A tryptophan on a β-strand marks this site on a DUF1579 family protein from an unclassified Chamaesiphon. The surrounding surface combines hydrophobic strand residues, charged side chains and a loop of small residues.

Target sequence: MSRKATVTKPQTLQPPLTPSAELQLLNVFVGKWPTQGLSYGSGQSKENPYDSPVRWIGAETYEWLPGGFFLVRHFNGQIGDLPMSGIETIGYDAVSQTYSSQIFDNYGRIHLGQRTIRDGVWSSSIGTEYRTTYTFRNDGNNLATHWEWLDGDDWSVLTDSEGTKVN

Starting design, a helical minibinder of 88 residues: SEEREEERRLAQQIRASTDPEERAELIDRLAELLARRTSNPFLAFILAMALIAAAGSSSGGDGNSEDAEADREHLLSLANRWEAEQQQ

Backbone model:
């Protein structure tokens, strides 16, 4: 009774990885986006859901890392006098078919998030309590961002911002 | 609601107070109210800071940058402690 030799070939014969088509859908974000808008405190009510506004001013830059597998967002802004800055890395996992992100902020935290596209509309979430909807206008040169948080059983607005892509 | 009005009132009191110990106690109360609305410590920190900032824009308080920095550090400390407790 004989056994076959089971020497597996090295992985050097597999083709190199190339960025998937799903990653190319993220190209709508690429660019520099000065942004401004209003952020809201916890004082909102059903009667006045936009109560207690505070200015948001900032800028975001989206660019591909070399290789084209990860999109990086740099953000730098403030809610009133509260600085909010950091980076987000966005990739695509073909096995789970998800756009996964990690956010590293100026308070030393790492947030795990997702980006989702459905019927041509992008959104994002961090955990189950924070979500964002993106609206592109003017042939993709204007980006409106609607940030919400889960306030009990209802979603409350956190920030409405708008930006125009610069060259 | 009445809890949301109390949150606004606390934020105004924080901005108006010149006593560091009183500010810290008011901040603790604000954090307790926000913990009833969200289980996310960092989100609570952002909401509290936004609310305090909004109260300052409508008041003629001292505008002491050391007070604002102390408030931020206190709230962040509370959020960090709350997050650590959730992970136990």
């Amino acid at each position: 009774m004989s056994r076959k030799a089971t020497v597996t070939k090295p992985q050097t014969l597999q083709p190199p990885l190339t960025p998937s088509a799903e990653l190319q859908l993220l190209n709508v974000f690429v660019g520099k986006w000065p942004t401004q808008g209003l952020s809201y405190g916890s004082g909102q009510s059903k009667e006045n859901p936009y109560d207690s506004p505070v200015r948001w001013i900032g800028a975001e830059t989206y660019e591909w890392l070399p290789g084209g597998f990860f999109l990086v967002r740099h953000f730098n802004g403030q809610i009133g006098d509260l600085p909010m800055s950091g980076i987000e890395t966005i990739g695509y996992d073909a096995v789970s078919q998800t756009y996964s992100s990690q956010i590293f902020d100026n308070y030393g935290r790492i947030h795990l998030g997702q980006r989702t596209i459905r019927d041509g509309v992008w959104s994002s979430s961090i955990g189950t309590e924070y979500r964002t909807t993106y609206t592109f206008r003017n042939d993709g040169n204007n980006l409106a961002t609607h940030w919400e948080w889960l306030d009990g059983d209802d979603w409350s607005v956190l920030t409405d911002s708008e930006g125009t892509k610069v060259n | 609601s009445e809890e949301r009005e109390e949150e606004r009132r606390l934020a105004q009191q924080i901005r108006a107070s010149t006593d560091p110990e009183e500010r810290a106690e008011l901040i603790d109360r604000l954090a307790e109210l926000l913990a009833r609305r969200t289980s996310n410590p960092f989100l609570a920190f952002i909401l509290a800071m936004a609310l305090i900032a909004a109260a300052g824009s409508s008041s003629g308080g001292d505008g002491n940058s050391e007070d604002a920095e102390a408030d931020r550090e206190h709230l962040l400390s509370l959020a960090n402690r709350w997050e650590a407790e959730q992970q136990q």

All structures and binding outcomes here are computational predictions, and none has been measured. Each round makes replacements in the parent, the best design so far, and is compared with it.

What does I46L do in the binder's helix 3? It makes predicted binding much weaker and is dropped. Isoleucine grazes target I79, L82, M84 and L158, whereas leucine settles against M84 alone, and binder R72 loses a hydrogen bond to the target's D81 backbone. Since the side chains are the same size, their branching may be what matters.

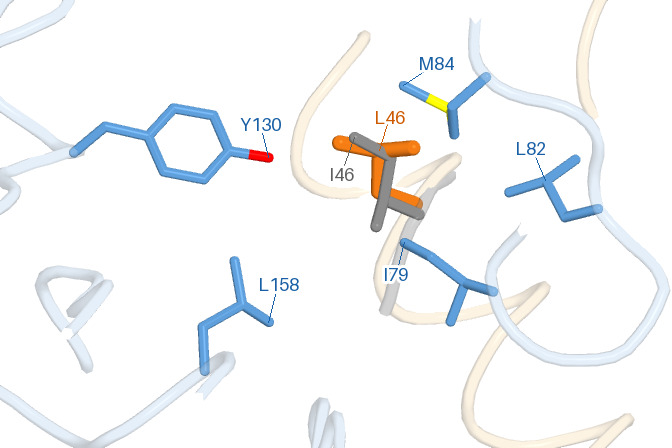
I46L beside target I79, L82, M84 and L158, with the old side chain gray, the new one orange and target residues blue. Throughout, dashed lines are the polar contacts of just the one model drawn; the text goes by what most predictions agree on, which may be fewer bonds.

How does A53M fare, further along helix 3? Predicted binding is stronger, and this design becomes the parent. Alanine reaches only target V54, while methionine extends to I79, G80 and D81 as well. The long, flexible side chain probably covers surface that alanine leaves open, outweighing the loss of binder R72's hydrogen bond to D81.

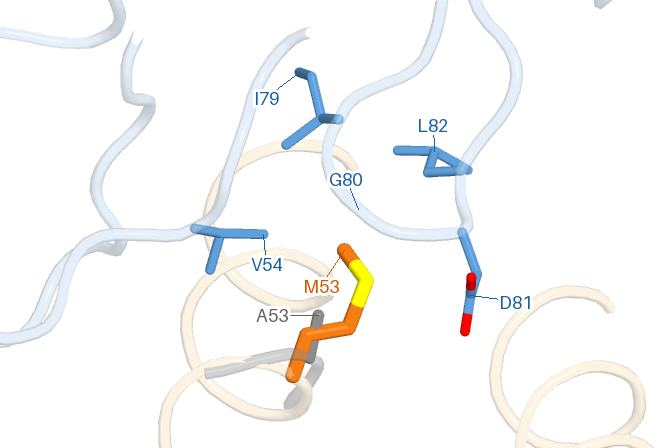
A53M with target V54, I79, G80 and D81.

Does T18S, in a binder loop, make a difference? Predicted binding is about the same, so the parent stays. Neither residue keeps contact with the target, which likely explains the tolerance, although binder N40 loses its backbone hydrogen bond to target E129.

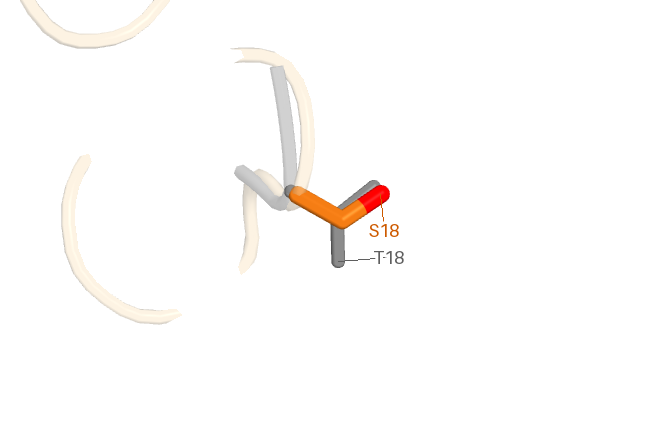
T18S, with no target residue near enough to draw.

What follows from R4H/I46M, in helices 1 and 3? The pair weakens predicted binding and is discarded. Histidine keeps the hydrogen bond to the target's Q44 backbone and rests against Q44 and S45, but gives up arginine's salt bridge with D151. Methionine, like leucine earlier, trades scattered light contacts for packing on target M84. Either replacement could be responsible.

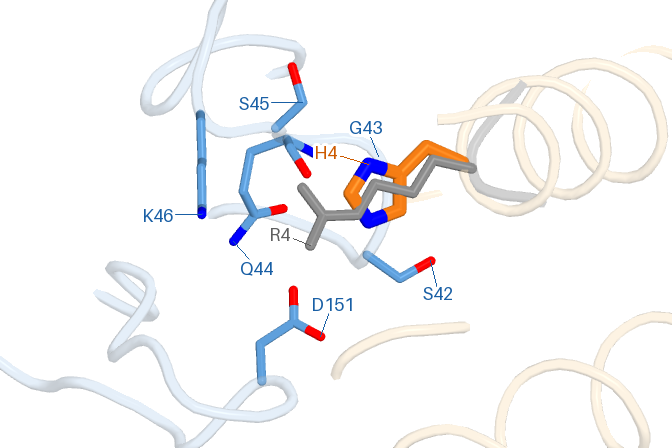
R4H with target Q44, S45 and D151.

How about E7Y/R37K, in helices 1 and 2? Predicted binding is much weaker, and the parent is kept. In the parent, both residues hydrogen-bond to target S42, and R37 also lies against W149 and pairs with D151. The variant cannot be placed reliably on the target. Disruption of this polar network is plausible, but neither replacement can be singled out.

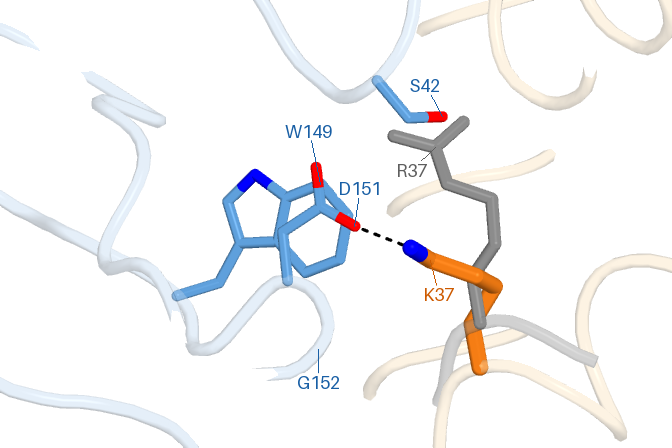
R37K with target S42, W149, D151 and G152.

What happens with L47H/A54S, both in helix 3? This round gives much weaker predicted binding, and neither is retained. Histidine still meets target S42 and W149, even adding a hydrogen bond to the S42 backbone, and serine still meets target S52. However, binder E7 and N40 lose their hydrogen bonds to target S42 and E129. Burying polar groups in place of nonpolar ones may cost more than the new bond repays.

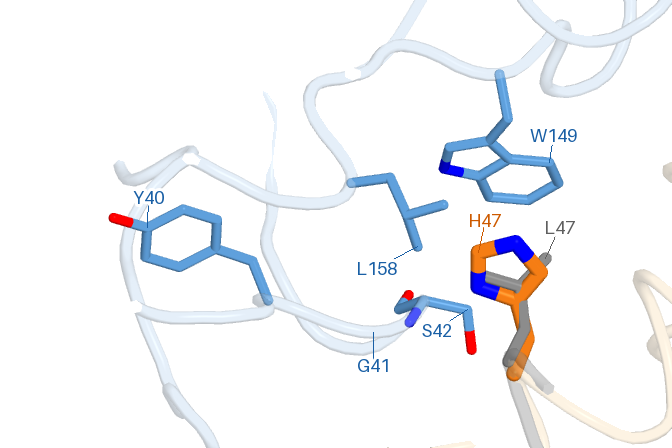
L47H with target G41, S42 and W149.

What is the effect of S39K/L78I, in a binder loop and helix 4? Predicted binding is essentially unchanged, and the parent stays. Position 78 has no lasting target contact either way. Lysine forfeits serine's hydrogen bond to target E129 without forming a salt bridge, and binder T38 and N40 lose their bonds to E129 too. These bonds apparently add little, perhaps because water can substitute for them.

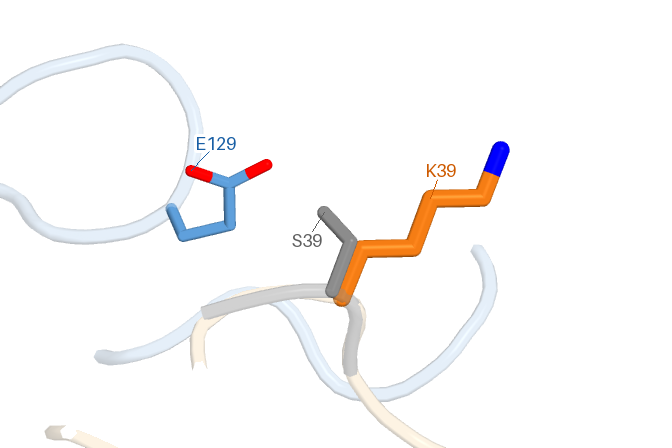
Binder replacement S39K beside target E129.

How does the design respond to R4E in helix 1? Its predicted binding becomes much weaker, so arginine stays. The salt bridge with target D151 and the hydrogen bond to the Q44 backbone disappear, glutamate finds no stable partner, and the binder sits differently. Repulsion between glutamate and D151 is a likely cause.

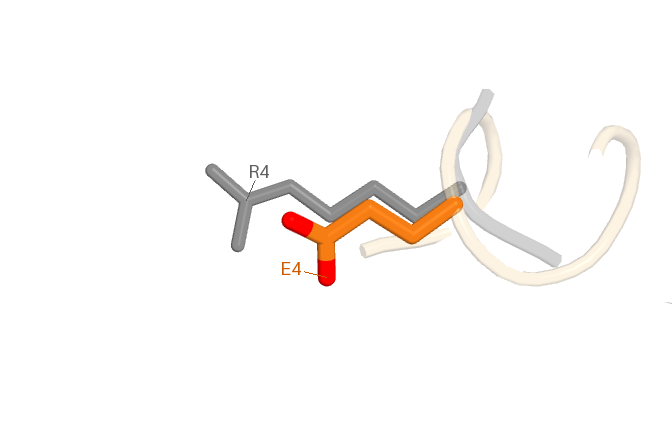
R4E, with the old binder overlaid on the new pose and no target residue near enough to draw.

What comes of F42R/L51M in helix 3? Predicted binding is much weaker, and both are dropped. The parent's F42 nestles among target M84, Y107, R109 and H111, while L51 skims G41, S42 and G43. No dependable pose emerges for the variant. Exchanging an aromatic ring for a positive charge beside R109 could be costly, though L51M may contribute.

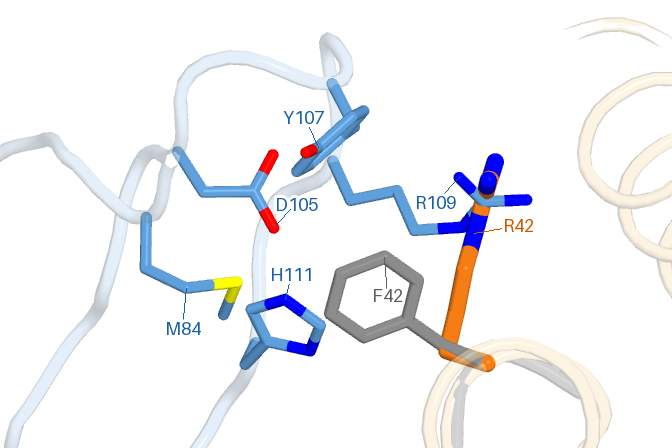
F42R, overlaid on the parent's pose, with target M84, Y107, R109 and H111.

Does A79S in helix 4 change anything? Predicted binding holds level, and alanine is kept. Serine turns a faint contact with target R109 into a hydrogen bond, which may only repay the cost of displacing water from both groups.

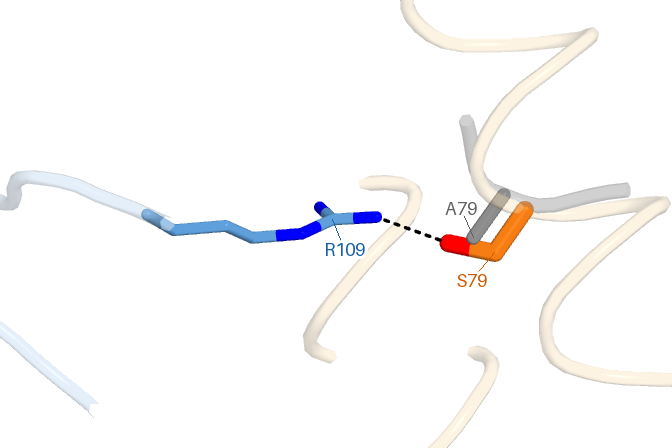
A79S beside target R109.

Where does R4K/A50I, in helices 1 and 3, lead? It leads to stronger predicted binding and a new parent. Lysine preserves the salt bridge with target D151 and lies against G43, though the bond to Q44 goes. Alanine only brushes target Y40, G41 and V54, but isoleucine packs against them and reaches target S39 and I79. Filling this space is an attractive explanation, although this round alone cannot separate the replacements.

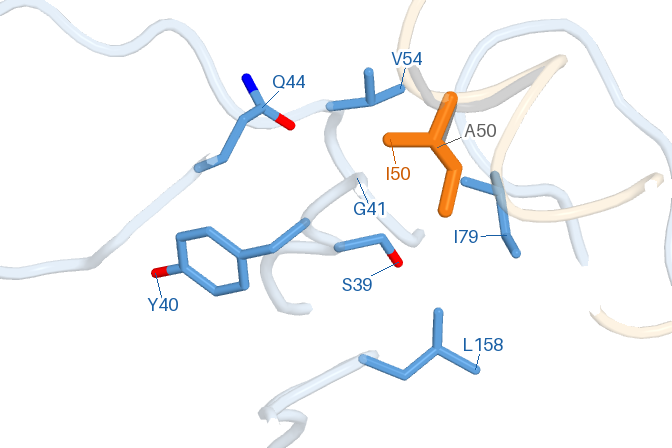
A50I with target S39, Y40, G41, V54 and I79.

What does R8L/S57N do in those same helices? It leaves predicted binding much weaker and is set aside. In the current parent, R8 forms a salt bridge with target D51, and S57 scarcely reaches target S52. Leucine cannot supply that charge, which may explain the decline, but the variant's pose is too uncertain to interpret and S57N is not tested alone.

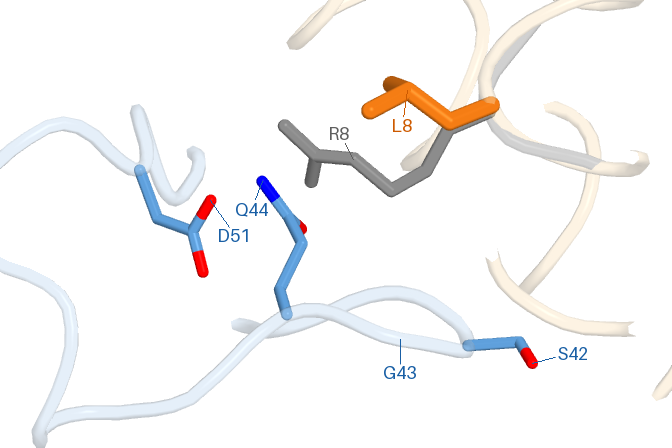
R8L, overlaid on the parent's pose, with target G43, Q44 and D51.

How does L47F in helix 3 turn out? Predicted binding is weaker, so leucine remains. Phenylalanine keeps contact with target W149 but exchanges G41 for S42 and L158. Meanwhile, binder I50 loses its packing on target S39, and binder L51 on target S42. The larger ring may disturb its neighbours' fit.

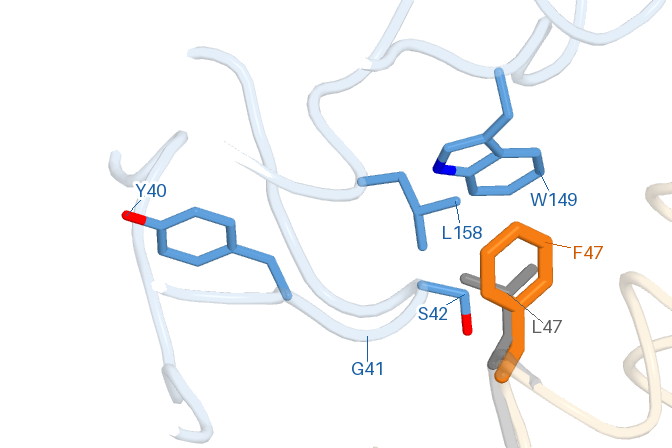
L47F with target G41, S42, W149 and L158.

What about R72A in helix 4? Weaker predicted binding results, and the parent stands. Arginine lies against target L82, which alanine hardly reaches. It forms no salt bridge with the target in the parent, so its value may lie in the long side chain covering a hydrophobic residue.

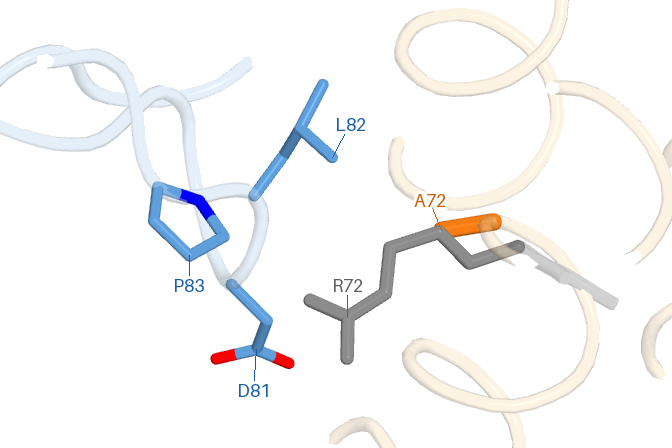
R72A with target D81, L82 and P83.

Does L43I in helix 3 matter? Predicted binding stays about the same, and leucine is retained. Isoleucine maintains the packing on target W149 and adds E129 and Y130. This position seems to accept either aliphatic shape, and touching more residues brings no evident gain.

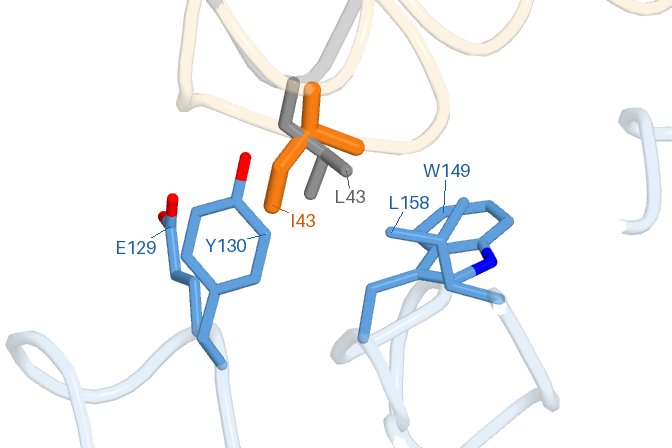
L43I with target E129, Y130 and W149.

What results from K4R/S57E, in helices 1 and 3? There is no real change in predicted binding, and the parent stays. Arginine keeps the salt bridge with target D151 and regains the bond to the Q44 backbone, while glutamate merely grazes target P53 and V54. Either positive residue appears to serve at position 4.

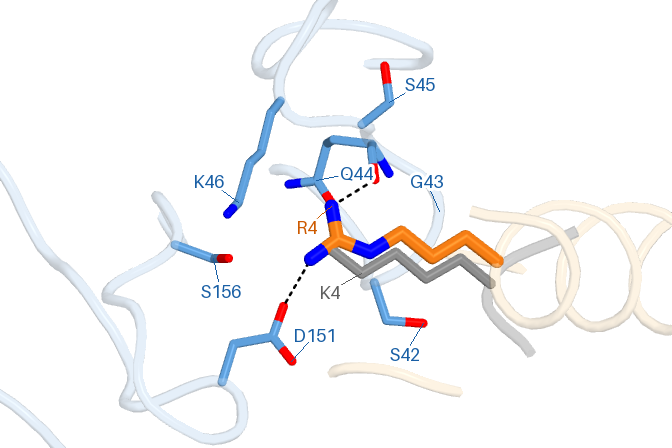
K4R with target G43, Q44, S45 and D151.

And S57E by itself? Predicted binding is again level, so serine stays. A glancing contact with target S52 becomes an equally light one with S52 and P53. Together with the previous round, this suggests that lysine and arginine are interchangeable at position 4, and hence that A50I supplies the earlier gain.

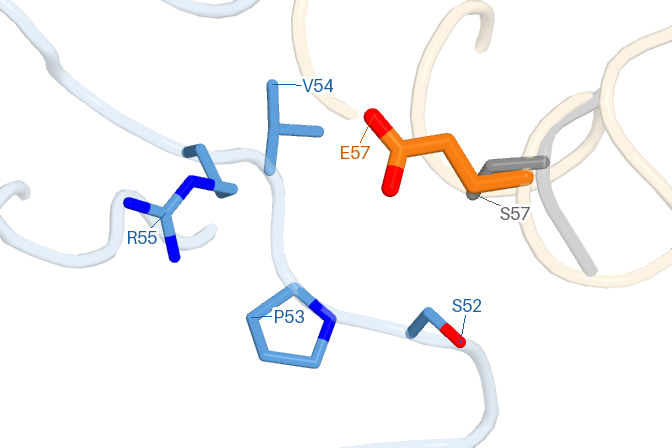
S57E with target S52, P53 and V54.

How does E7M in helix 1 fare? It leaves predicted binding much as it is and is not adopted. Glutamate's hydrogen bond to target S42 gives way to methionine packing there, while binder K4 and R8 gain hydrogen bonds to the target backbone at Q44 and G43. These may offset the losses, which include binder R37's bond to S42.

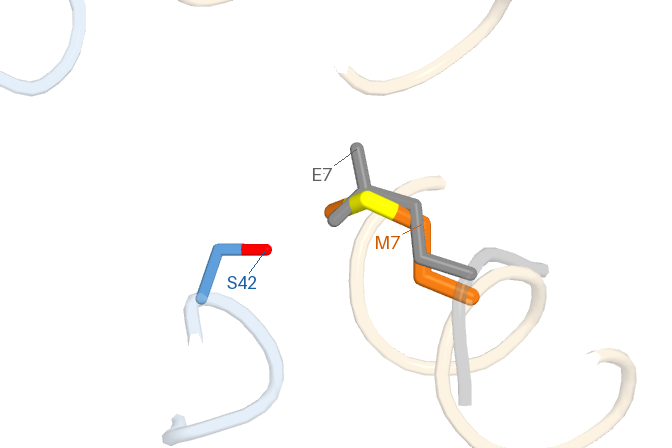
E7M beside target S42.

The best design overall carries R4K/A50I/A53M, and its predicted binding is much stronger than the starting design's, with a confidently modelled interface.

Final sequence: SEEKEEERRLAQQIRASTDPEERAELIDRLAELLARRTSNPFLAFILAMILIMAAGSSSGGDGNSEDAEADREHLLSLANRWEAEQQQ

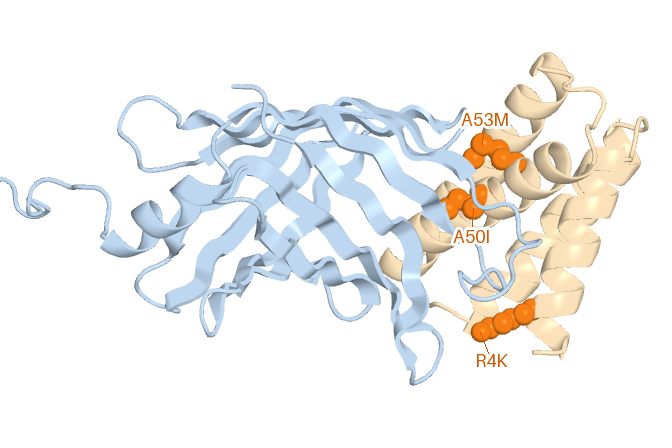
The final complex, with the target pale blue, the binder pale orange and side chains that differ from the start as orange spheres.

The predictions favor a binder with a closely fitted hydrophobic face on helix 3. Isoleucine at 50 and methionine at 53 cover the surface around target V54 and I79, aliphatic residues at 43 and 47 meet target W149, and F42 sits beside target Y107 and R109. Shape counts, with isoleucine preferred to leucine at 46 and leucine to phenylalanine at 47. On helix 4, R72 is worth keeping over target L82.

Around that face, the predictions favor lysine or arginine at binder position 4, opposite target D151. Paired replacements suggest, less firmly, keeping R8 for target D51 and R37 for target S42 and D151. Avoid a negative charge at 4, and be wary of polar residues at 42 and 47. Hydrogen bonds to target E129, or an extra one to R109, appear to do little for predicted binding.